Target, a NifB/NifX family molybdenum-iron cluster-binding protein from Desulfovermiculus: MKLALSTQGKTLDSVLSGFGRCRYFVLYDTDTQETEVMSNESNMTAGRGAGTRTAQDVVKTGAEAIITSQIGPKAISYLKGKDMPVYVSAAQSVEQAVQEYQQGQLQEV

Starting binder, a 63-residue minibinder: GEPESEEEFYERQFRLIRRVARRMGLSPEEIEELLEYYLESSGGDELTEREIYRTIRLFLRAQ

Computed backbone of the complex, before any changes:
């Protein structure tokens, strides 16, 4: 299962970031334990409308769920329309957030 | 006229967020935290008044 986690860093140790200002998405495959990184820097620096553009770009990655620290209502509405589950986590690392997801501990938005 | 600048957009958006937040009874300290929450969560998406109510409800739940 491919997960997309919003971050400022590129590694499994990275702290989760808010969906509207994240610099990267760590794309984690729960079956292979492989990671990829999508840059979100262009959306982050573009300003107005960045949350919505970020949501559009994450859908294109083929991710099957999103884990973030916080997300706004426009992005939520868009992602629900794409049948993309979104979870909120207070985890201090991508690795911890993935573990919480796999243990069914995260609340879907 | 001139297109709205990024600074003008955020000033207008913040005014609307503050107005809705005051109507909902948030303290000045909570409003400043809410503005940061808006930036982190929505990233400058233009929110309607209804979407701001939802943002505030999410913010308060996360307290």
């Amino acid at each position: 299962m491919k997960l997309a986690l919003s971050t400022q860093g590129k590694t499994l140790d990275s702290v989760l970031s808010g969906f509207g200002r994240c610099r990267y998405f760590v794309l984690y495959d729960t079956d292979t334990q492989e990671t990829e990184v999508m840059s979100n820097e262009s959306n982050m620096t573009a300003g107005r409308g960045a949350g919505t553009r970020t949501a559009q770009d994450v859908v294109k990655t083929g991710a099957e769920a999103i884990i973030t620290s916080q997300i706004g209502p426009k992005a939520i509405s868009y992602l629900k329309g794409k049948d993309m589950p979104v979870y909120v986590s207070a985890a201090q690392s991508v690795e911890q957030a993935v573990q919480e997801y796999q243990q069914g501990q995260l609340q879907e938005v | 006229g001139e297109p709205e600048s990024e600074e003008e957009f955020y000033e207008r958006q913040f005014r609307l967020i503050r107005r809705v937040a005051r109507r909902m009874g948030l303290s000045p300290e909570e409003i400043e935290e809410l503005l940061e929450y808006y930036l982190e969560s929505s990233g400058g998406d233009e929110l309607t008044e209804r979407e701001i109510y939802r943002t505030i409800r999410l913010f308060l739940r996360a307290q």

The site combines glycine-rich target segments around G20, G49 and G72 with the basic side chains of R21, R48 and K74. The end of the binder's second helix and the following loop lie against this exposed backbone, flanked by its first and third helices. All structures here are modelled, so every effect on binding is a prediction rather than a measurement.

## Variant 1: E6D/F9H/I52V

In the binder's first helix, E6 grazes target A46, G47 and R48, and F9 rests against R48. I52, in the third helix, has no lasting target contact. The variant is predicted to associate more readily than the starting design.

D6 forms a salt bridge with target R48, and H9 keeps the packing. Binder Y10 gains a hydrogen bond to target G47, while binder R12 no longer sits near the like-charged R48, though binder E46 loses its bridge there. Better charge pairing may explain the gain. All three swaps carry forward.

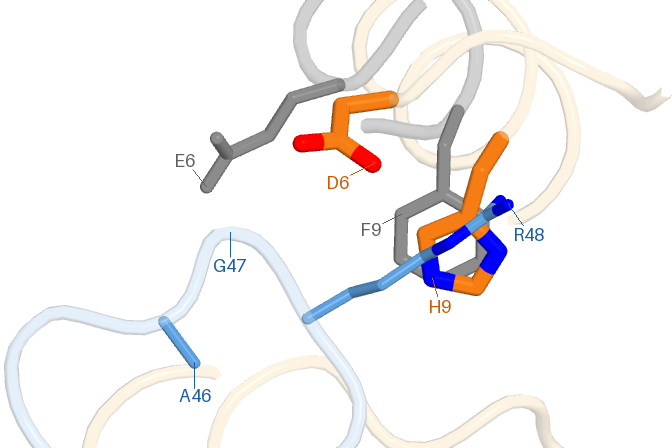
E6D/F9H beside target A46, G47 and R48, with old side chains gray, new ones orange and target residues blue. These views use one predicted model apiece and draw its polar contacts as dashes; some don't hold up in repeat predictions, and the text doesn't count them.

## Variant 2: S41H/G43I

Binder S41, late in the second helix, makes backbone hydrogen bonds with target G20 and G72 and packs against Q70 and I71. Loop residue G43 bonds to the backbone of target G49 and A50. By the model's reckoning, this variant is a far weaker binder than the best design so far.

No reliable placement emerges. Both swaps add bulk where the main chains meet, so crowding is plausible.

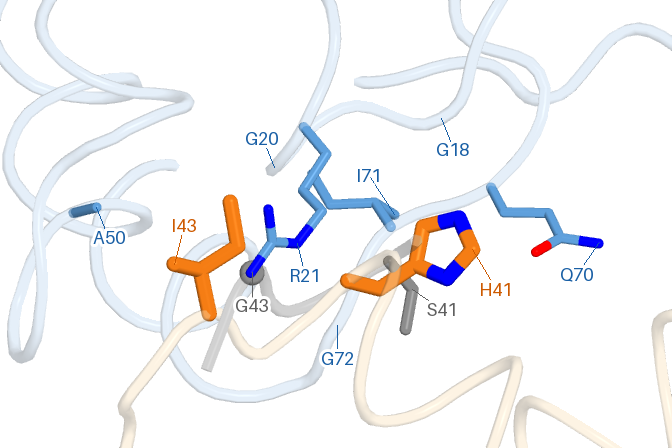
S41H/G43I near target G20, A50, Q70 and G72.

## Variant 3: Y37H/S41N/S42P

In the binder's second helix, Y37 leans on target Q70, S41 bridges target G20 and G72, and S42 bonds to the backbone of target G51. The swaps are predicted to be very harmful to binding.

The complex is too uncertain to read. Proline lacks an amide hydrogen and restricts the backbone, which could disrupt this hydrogen-bonded turn, but the other swaps may also contribute.

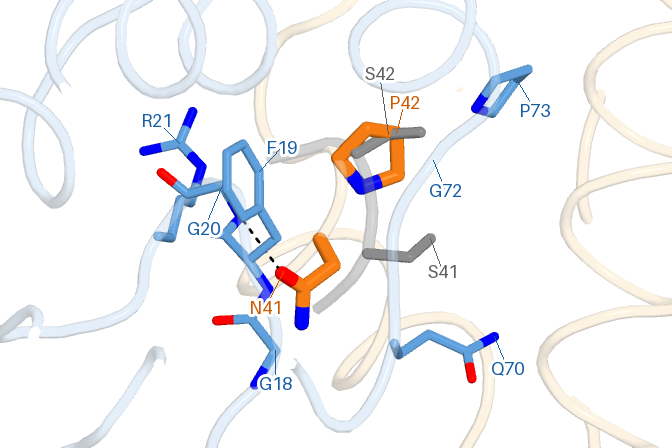
S41N/S42P near target G20, Q70, G72 and P73.

## Variant 4: Y37T/S41F

Binder Y37 and S41 both pack against target Q70, with S41 also touching I71. In the model, the binder bearing these swaps engages the target much less tightly than the best design so far.

Its position is unresolved. Threonine offers less packing surface than tyrosine, and a phenyl ring may not fit the space serine occupies.

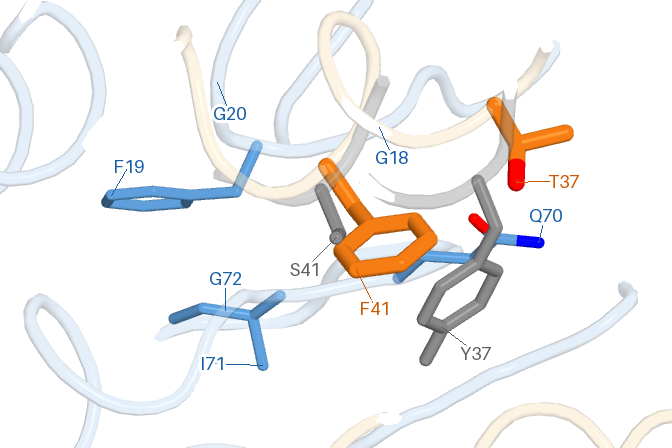
Y37T/S41F near target G20, Q70, I71 and G72.

## Variant 5: E4Q/Y37E/G43K

Binder E4, in the opening loop, holds target R48 through a salt bridge and a backbone hydrogen bond. Y37 contacts target Q70, and G43 pairs with target G49 and A50. The variant is expected to associate far less readily than the best design so far.

The model finds no convincing arrangement. Removing an acid near target R48 and adding a long cation to the binder's loop could both be costly at this basic site.

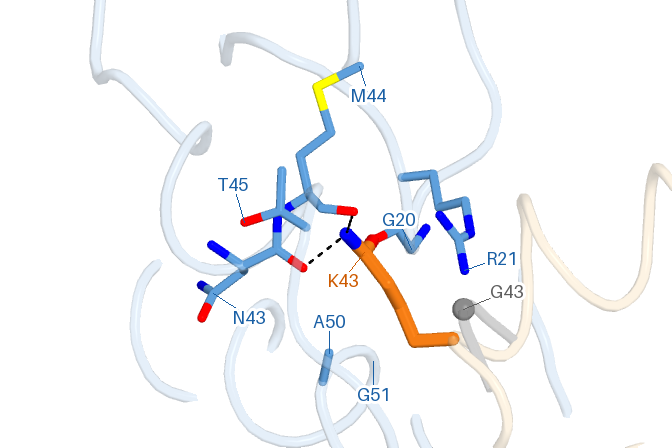
G43K near target G20, R21, A50 and G51.

## Variant 6: Y10K/S41R

Y10, in the binder's first helix, packs against target G47 and R48 and bonds to the G47 backbone. S41 sits between target G20 and G72. The model rates this variant a much weaker binder than the best design so far.

K10 only brushes target G47. R41 keeps serine's contacts and adds a hydrogen bond to the target I71 backbone, but binder Y37 leaves target Q70 and binder G43 loses its bond to target G49. Added positive charge and displaced neighbors may outweigh the new bonding.

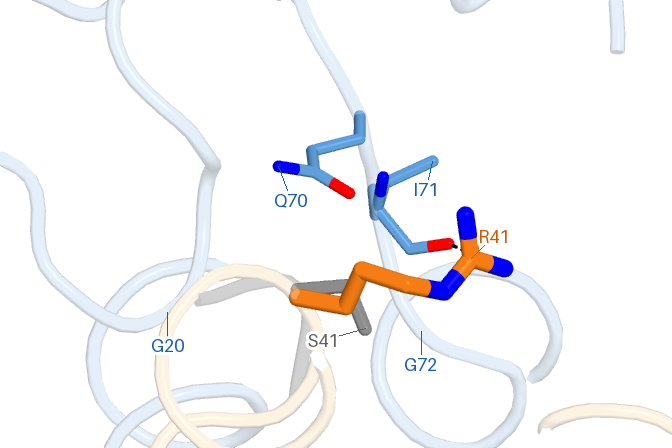
S41R beside target G20, Q70, I71 and G72.

## Variant 7: P3N/L39D

Binder P3, in the opening loop, makes no steady target contact, and L39, in the second helix, only skims target G20 and R21. For predicted binding, the pair is beneficial.

D39 packs against target R21 and forms a salt bridge with it, while binder E40 gains a backbone hydrogen bond to the same arginine. Binder Y10 gives up its contacts with target G47 and R48. Since N3 stays clear of the target, the new charge pair is the likelier cause, though it is not tested alone. Both swaps join the best design so far.

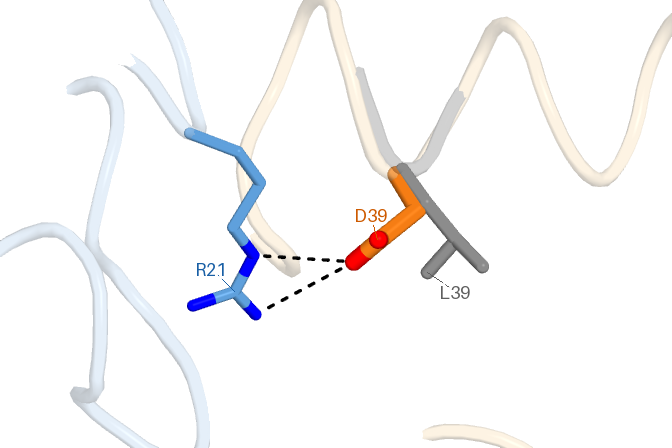
L39D beside target R21.

## Variant 8: S42E/E46M/E51N

Binder S42 bonds to the target G51 backbone. Loop residue E46 bonds through its backbone to target K74, and E51, in the third helix, packs against target P73 and forms a salt bridge with K74. The variant is modelled to engage the target far less tightly than the best design so far.

No dependable pose results. Two acids near target K74 are removed, and the one added at binder position 42 may be too large for the turn.

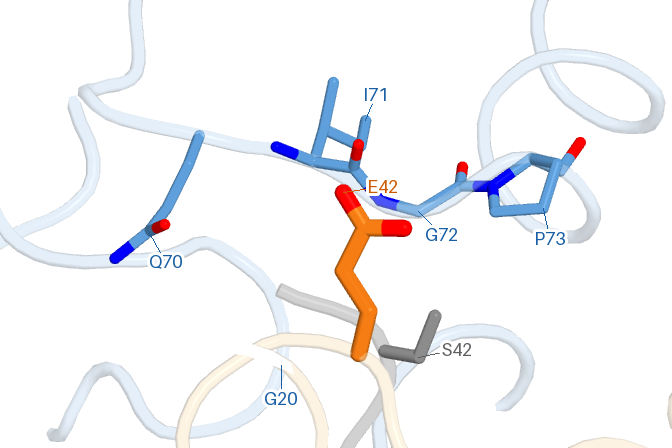
S42E, overlaid on the earlier design's pose, near target G20, I71, G72 and P73.

## Variant 9: E40R/S41Y

E40, in the binder's second helix, bonds to the backbone of target G20 and R21 and also to Q70. Its neighbor S41 bonds to target G20 and G72. Predicted association is much poorer than for the best design so far.

R40 makes only glancing contacts. Y41 keeps the bond to target G72 and the packing on Q70 but loses G20 and I71, and binder Y37 also leaves target Q70. Charge reversal near target R21, together with a bulky ring, probably pries this segment away.

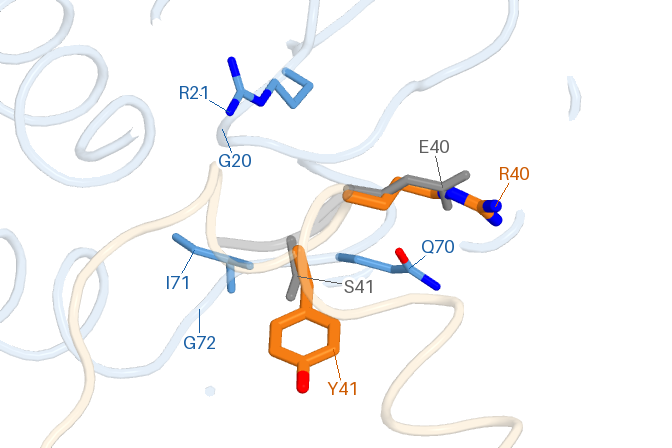
E40R/S41Y near target G20, R21, Q70 and G72.

## Variant 10: Y37N/D45K/E51Y

Binder D45, in the loop, nestles among target G49, G51, T52 and K74, hydrogen bonding to the G51 and T52 backbone and the T52 side chain. Y37 touches target Q70, and E51 pairs with target K74. By the model's estimate, the variant is a far weaker binder than the best design so far.

It has no trustworthy placement. Aspartate suits the start of the target helix at G51 and T52, where backbone amides typically welcome negative charge. Lysine cannot play that role, and E51Y removes a salt bridge as well.

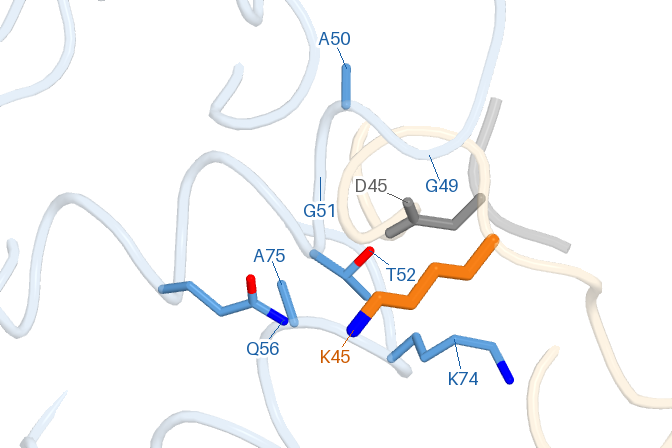
D45K, overlaid on the earlier design's pose, near target G49, G51, T52 and K74.

## Variant 11: D6T/S41Q

Binder D6 packs against target G47 and pairs with R48, while S41 lies against target Q70 and I71. The computed effect on binding is strongly harmful.

The binder's location becomes uncertain. Threonine cannot keep the salt bridge, and glutamine, though polar like serine, may need too much room.

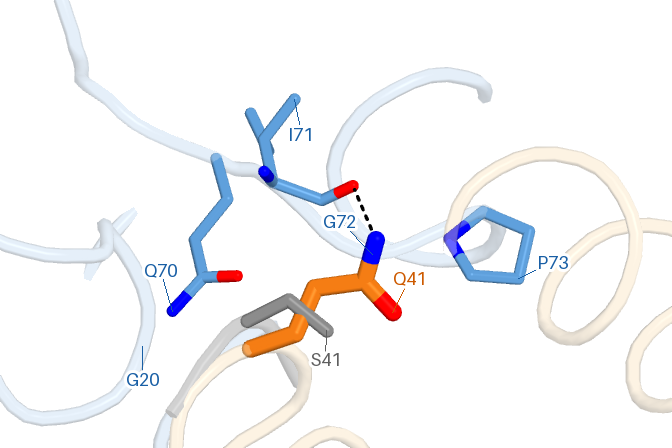
S41Q near target G20, Q70, I71 and G72.

## Variant 12: H9D/G43Y/D45Y

Binder H9 rests on target R48. G43 now bonds to target R21 as well as G49 and A50, and D45 bonds to target G51 and T52. This binder is predicted to engage the target much less tightly than the best design so far.

No clear complex forms in the model. Two tyrosines probably overfill the closely fitted loop, obscuring any effect of an extra acid near target R48.

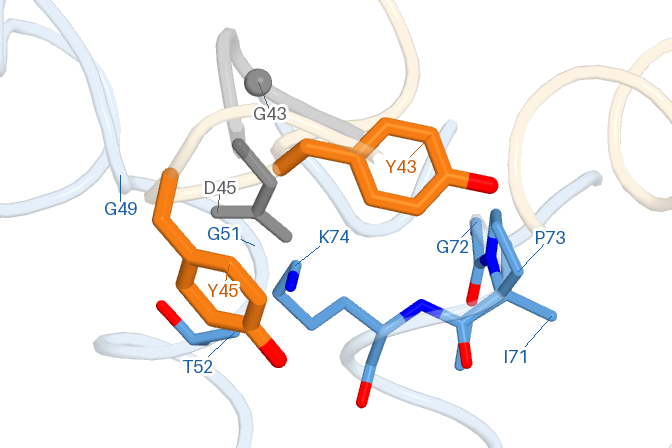
G43Y/D45Y, overlaid on the earlier design's pose, near target G49, G51, T52 and K74.

## Variant 13: S41T/E46A/R54K

Binder S41 bonds to target G20 and G72, E46 bonds through its backbone to target K74, and R54, in the third helix, packs against target P73. The variant is computed to associate far less readily than the best design so far.

T41 still touches target Q70 and I71 but loses both backbone bonds. A46 keeps its bond, while K54 loses contact. Even threonine's extra methyl may upset the backbone pairing, although the other swaps could share the cost.

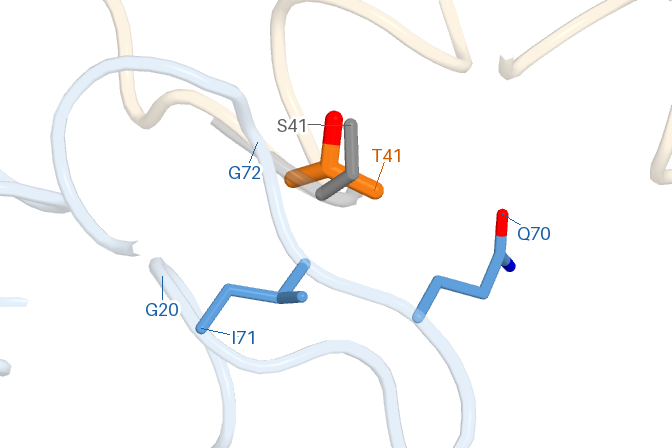
S41T beside target G20, Q70, I71 and G72.

## Variant 14: E4L/D6L/E46R

Binder E4 and D6 both form salt bridges with target R48, and E46 lies by target K74. The model makes this variant a much weaker binder than the best design so far.

Its pose cannot be trusted. Leucines cannot pair with target R48, and arginine brings like charge toward target K74, so lost charge complementarity is a reasonable explanation.

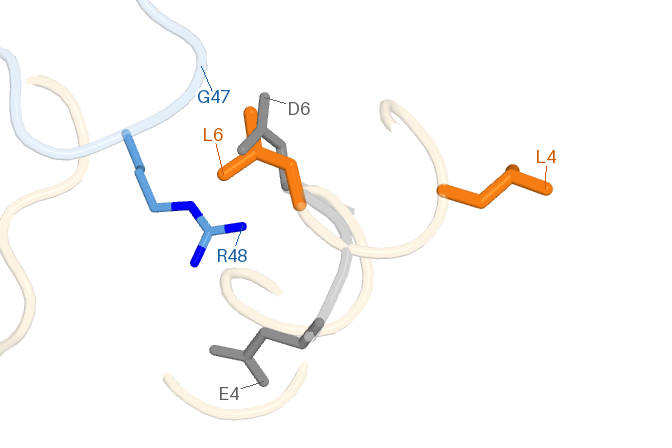
E4L/D6L, overlaid on the earlier design's pose, near target G47 and R48.

## Variant 15: Y37L/D45N/R54A

Binder Y37 packs against target Q70 and R54 against target P73, while D45 bonds to target G51 and T52. Together, the swaps are predicted to harm binding severely.

The model settles on no firm pose. Asparagine keeps aspartate's size but not its charge, hinting that the charge matters. Reduced packing at the other two positions could also account for the result.

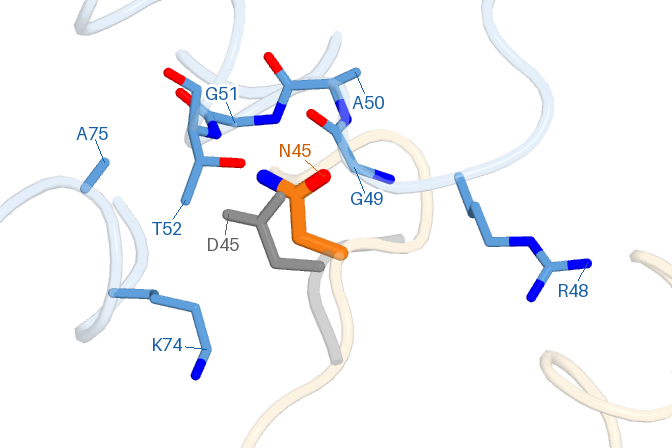
D45N, overlaid on the earlier design's pose, near target G49, G51, T52 and K74.

## Variant 16: D39V/G43A

Binder D39 forms a salt bridge with target R21, and G43 bonds through its backbone to target R21, G49 and A50. The modelled binder engages the target far less tightly than the best design so far.

V39 keeps the packing but not the bridge. A43 touches target G20 and loses glycine's hydrogen bonds. Nearby, binder S42 loses its bond to target G51, and binder D45 loses its packing and side-chain bond with target T52. These spreading losses suggest that even a methyl group shifts the loop, though the missing bridge may add to the damage.

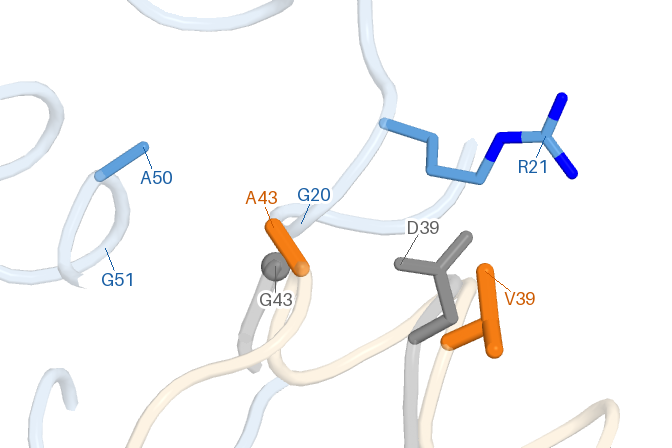
D39V/G43A near target G20, R21, A50 and G51.

## The final design

The best design overall is variant 7, which carries P3N/E6D/F9H/L39D/I52V. It is predicted to bind far better than the starting design, with a confidently modelled interface.

Final sequence: GENESDEEHYERQFRLIRRVARRMGLSPEEIEELLEYYDESSGGDELTEREVYRTIRLFLRAQ

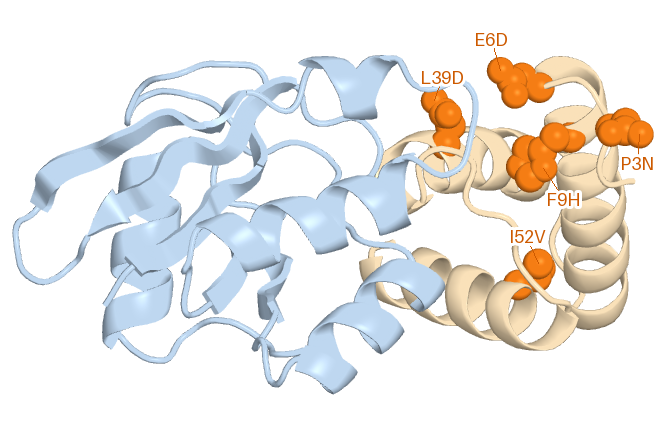
The final complex, with the target pale blue, the binder pale orange and side chains that differ from the start as orange spheres.

## What this target wants

The predictions favor a compact segment at binder positions 40 to 45 that pairs its backbone with the target's exposed main chain. They favor serine at 41 and 42, glycine at 43, and aspartate at 45 against target G51 and T52. Every variant that alters one of these four residues fares much worse, although each also carries other swaps.

Around this core, the predictions favor acids facing the target's basic residues: binder E4 and D6 at target R48, D39 and E40 near target R21, and E51 at target K74. Binder H9, Y37, L47 and R54 supply packing against target R48, Q70 and P73. The changes to avoid are added bulk or proline in the central turn, loss of these acids or packing side chains, and new positive charge facing the site.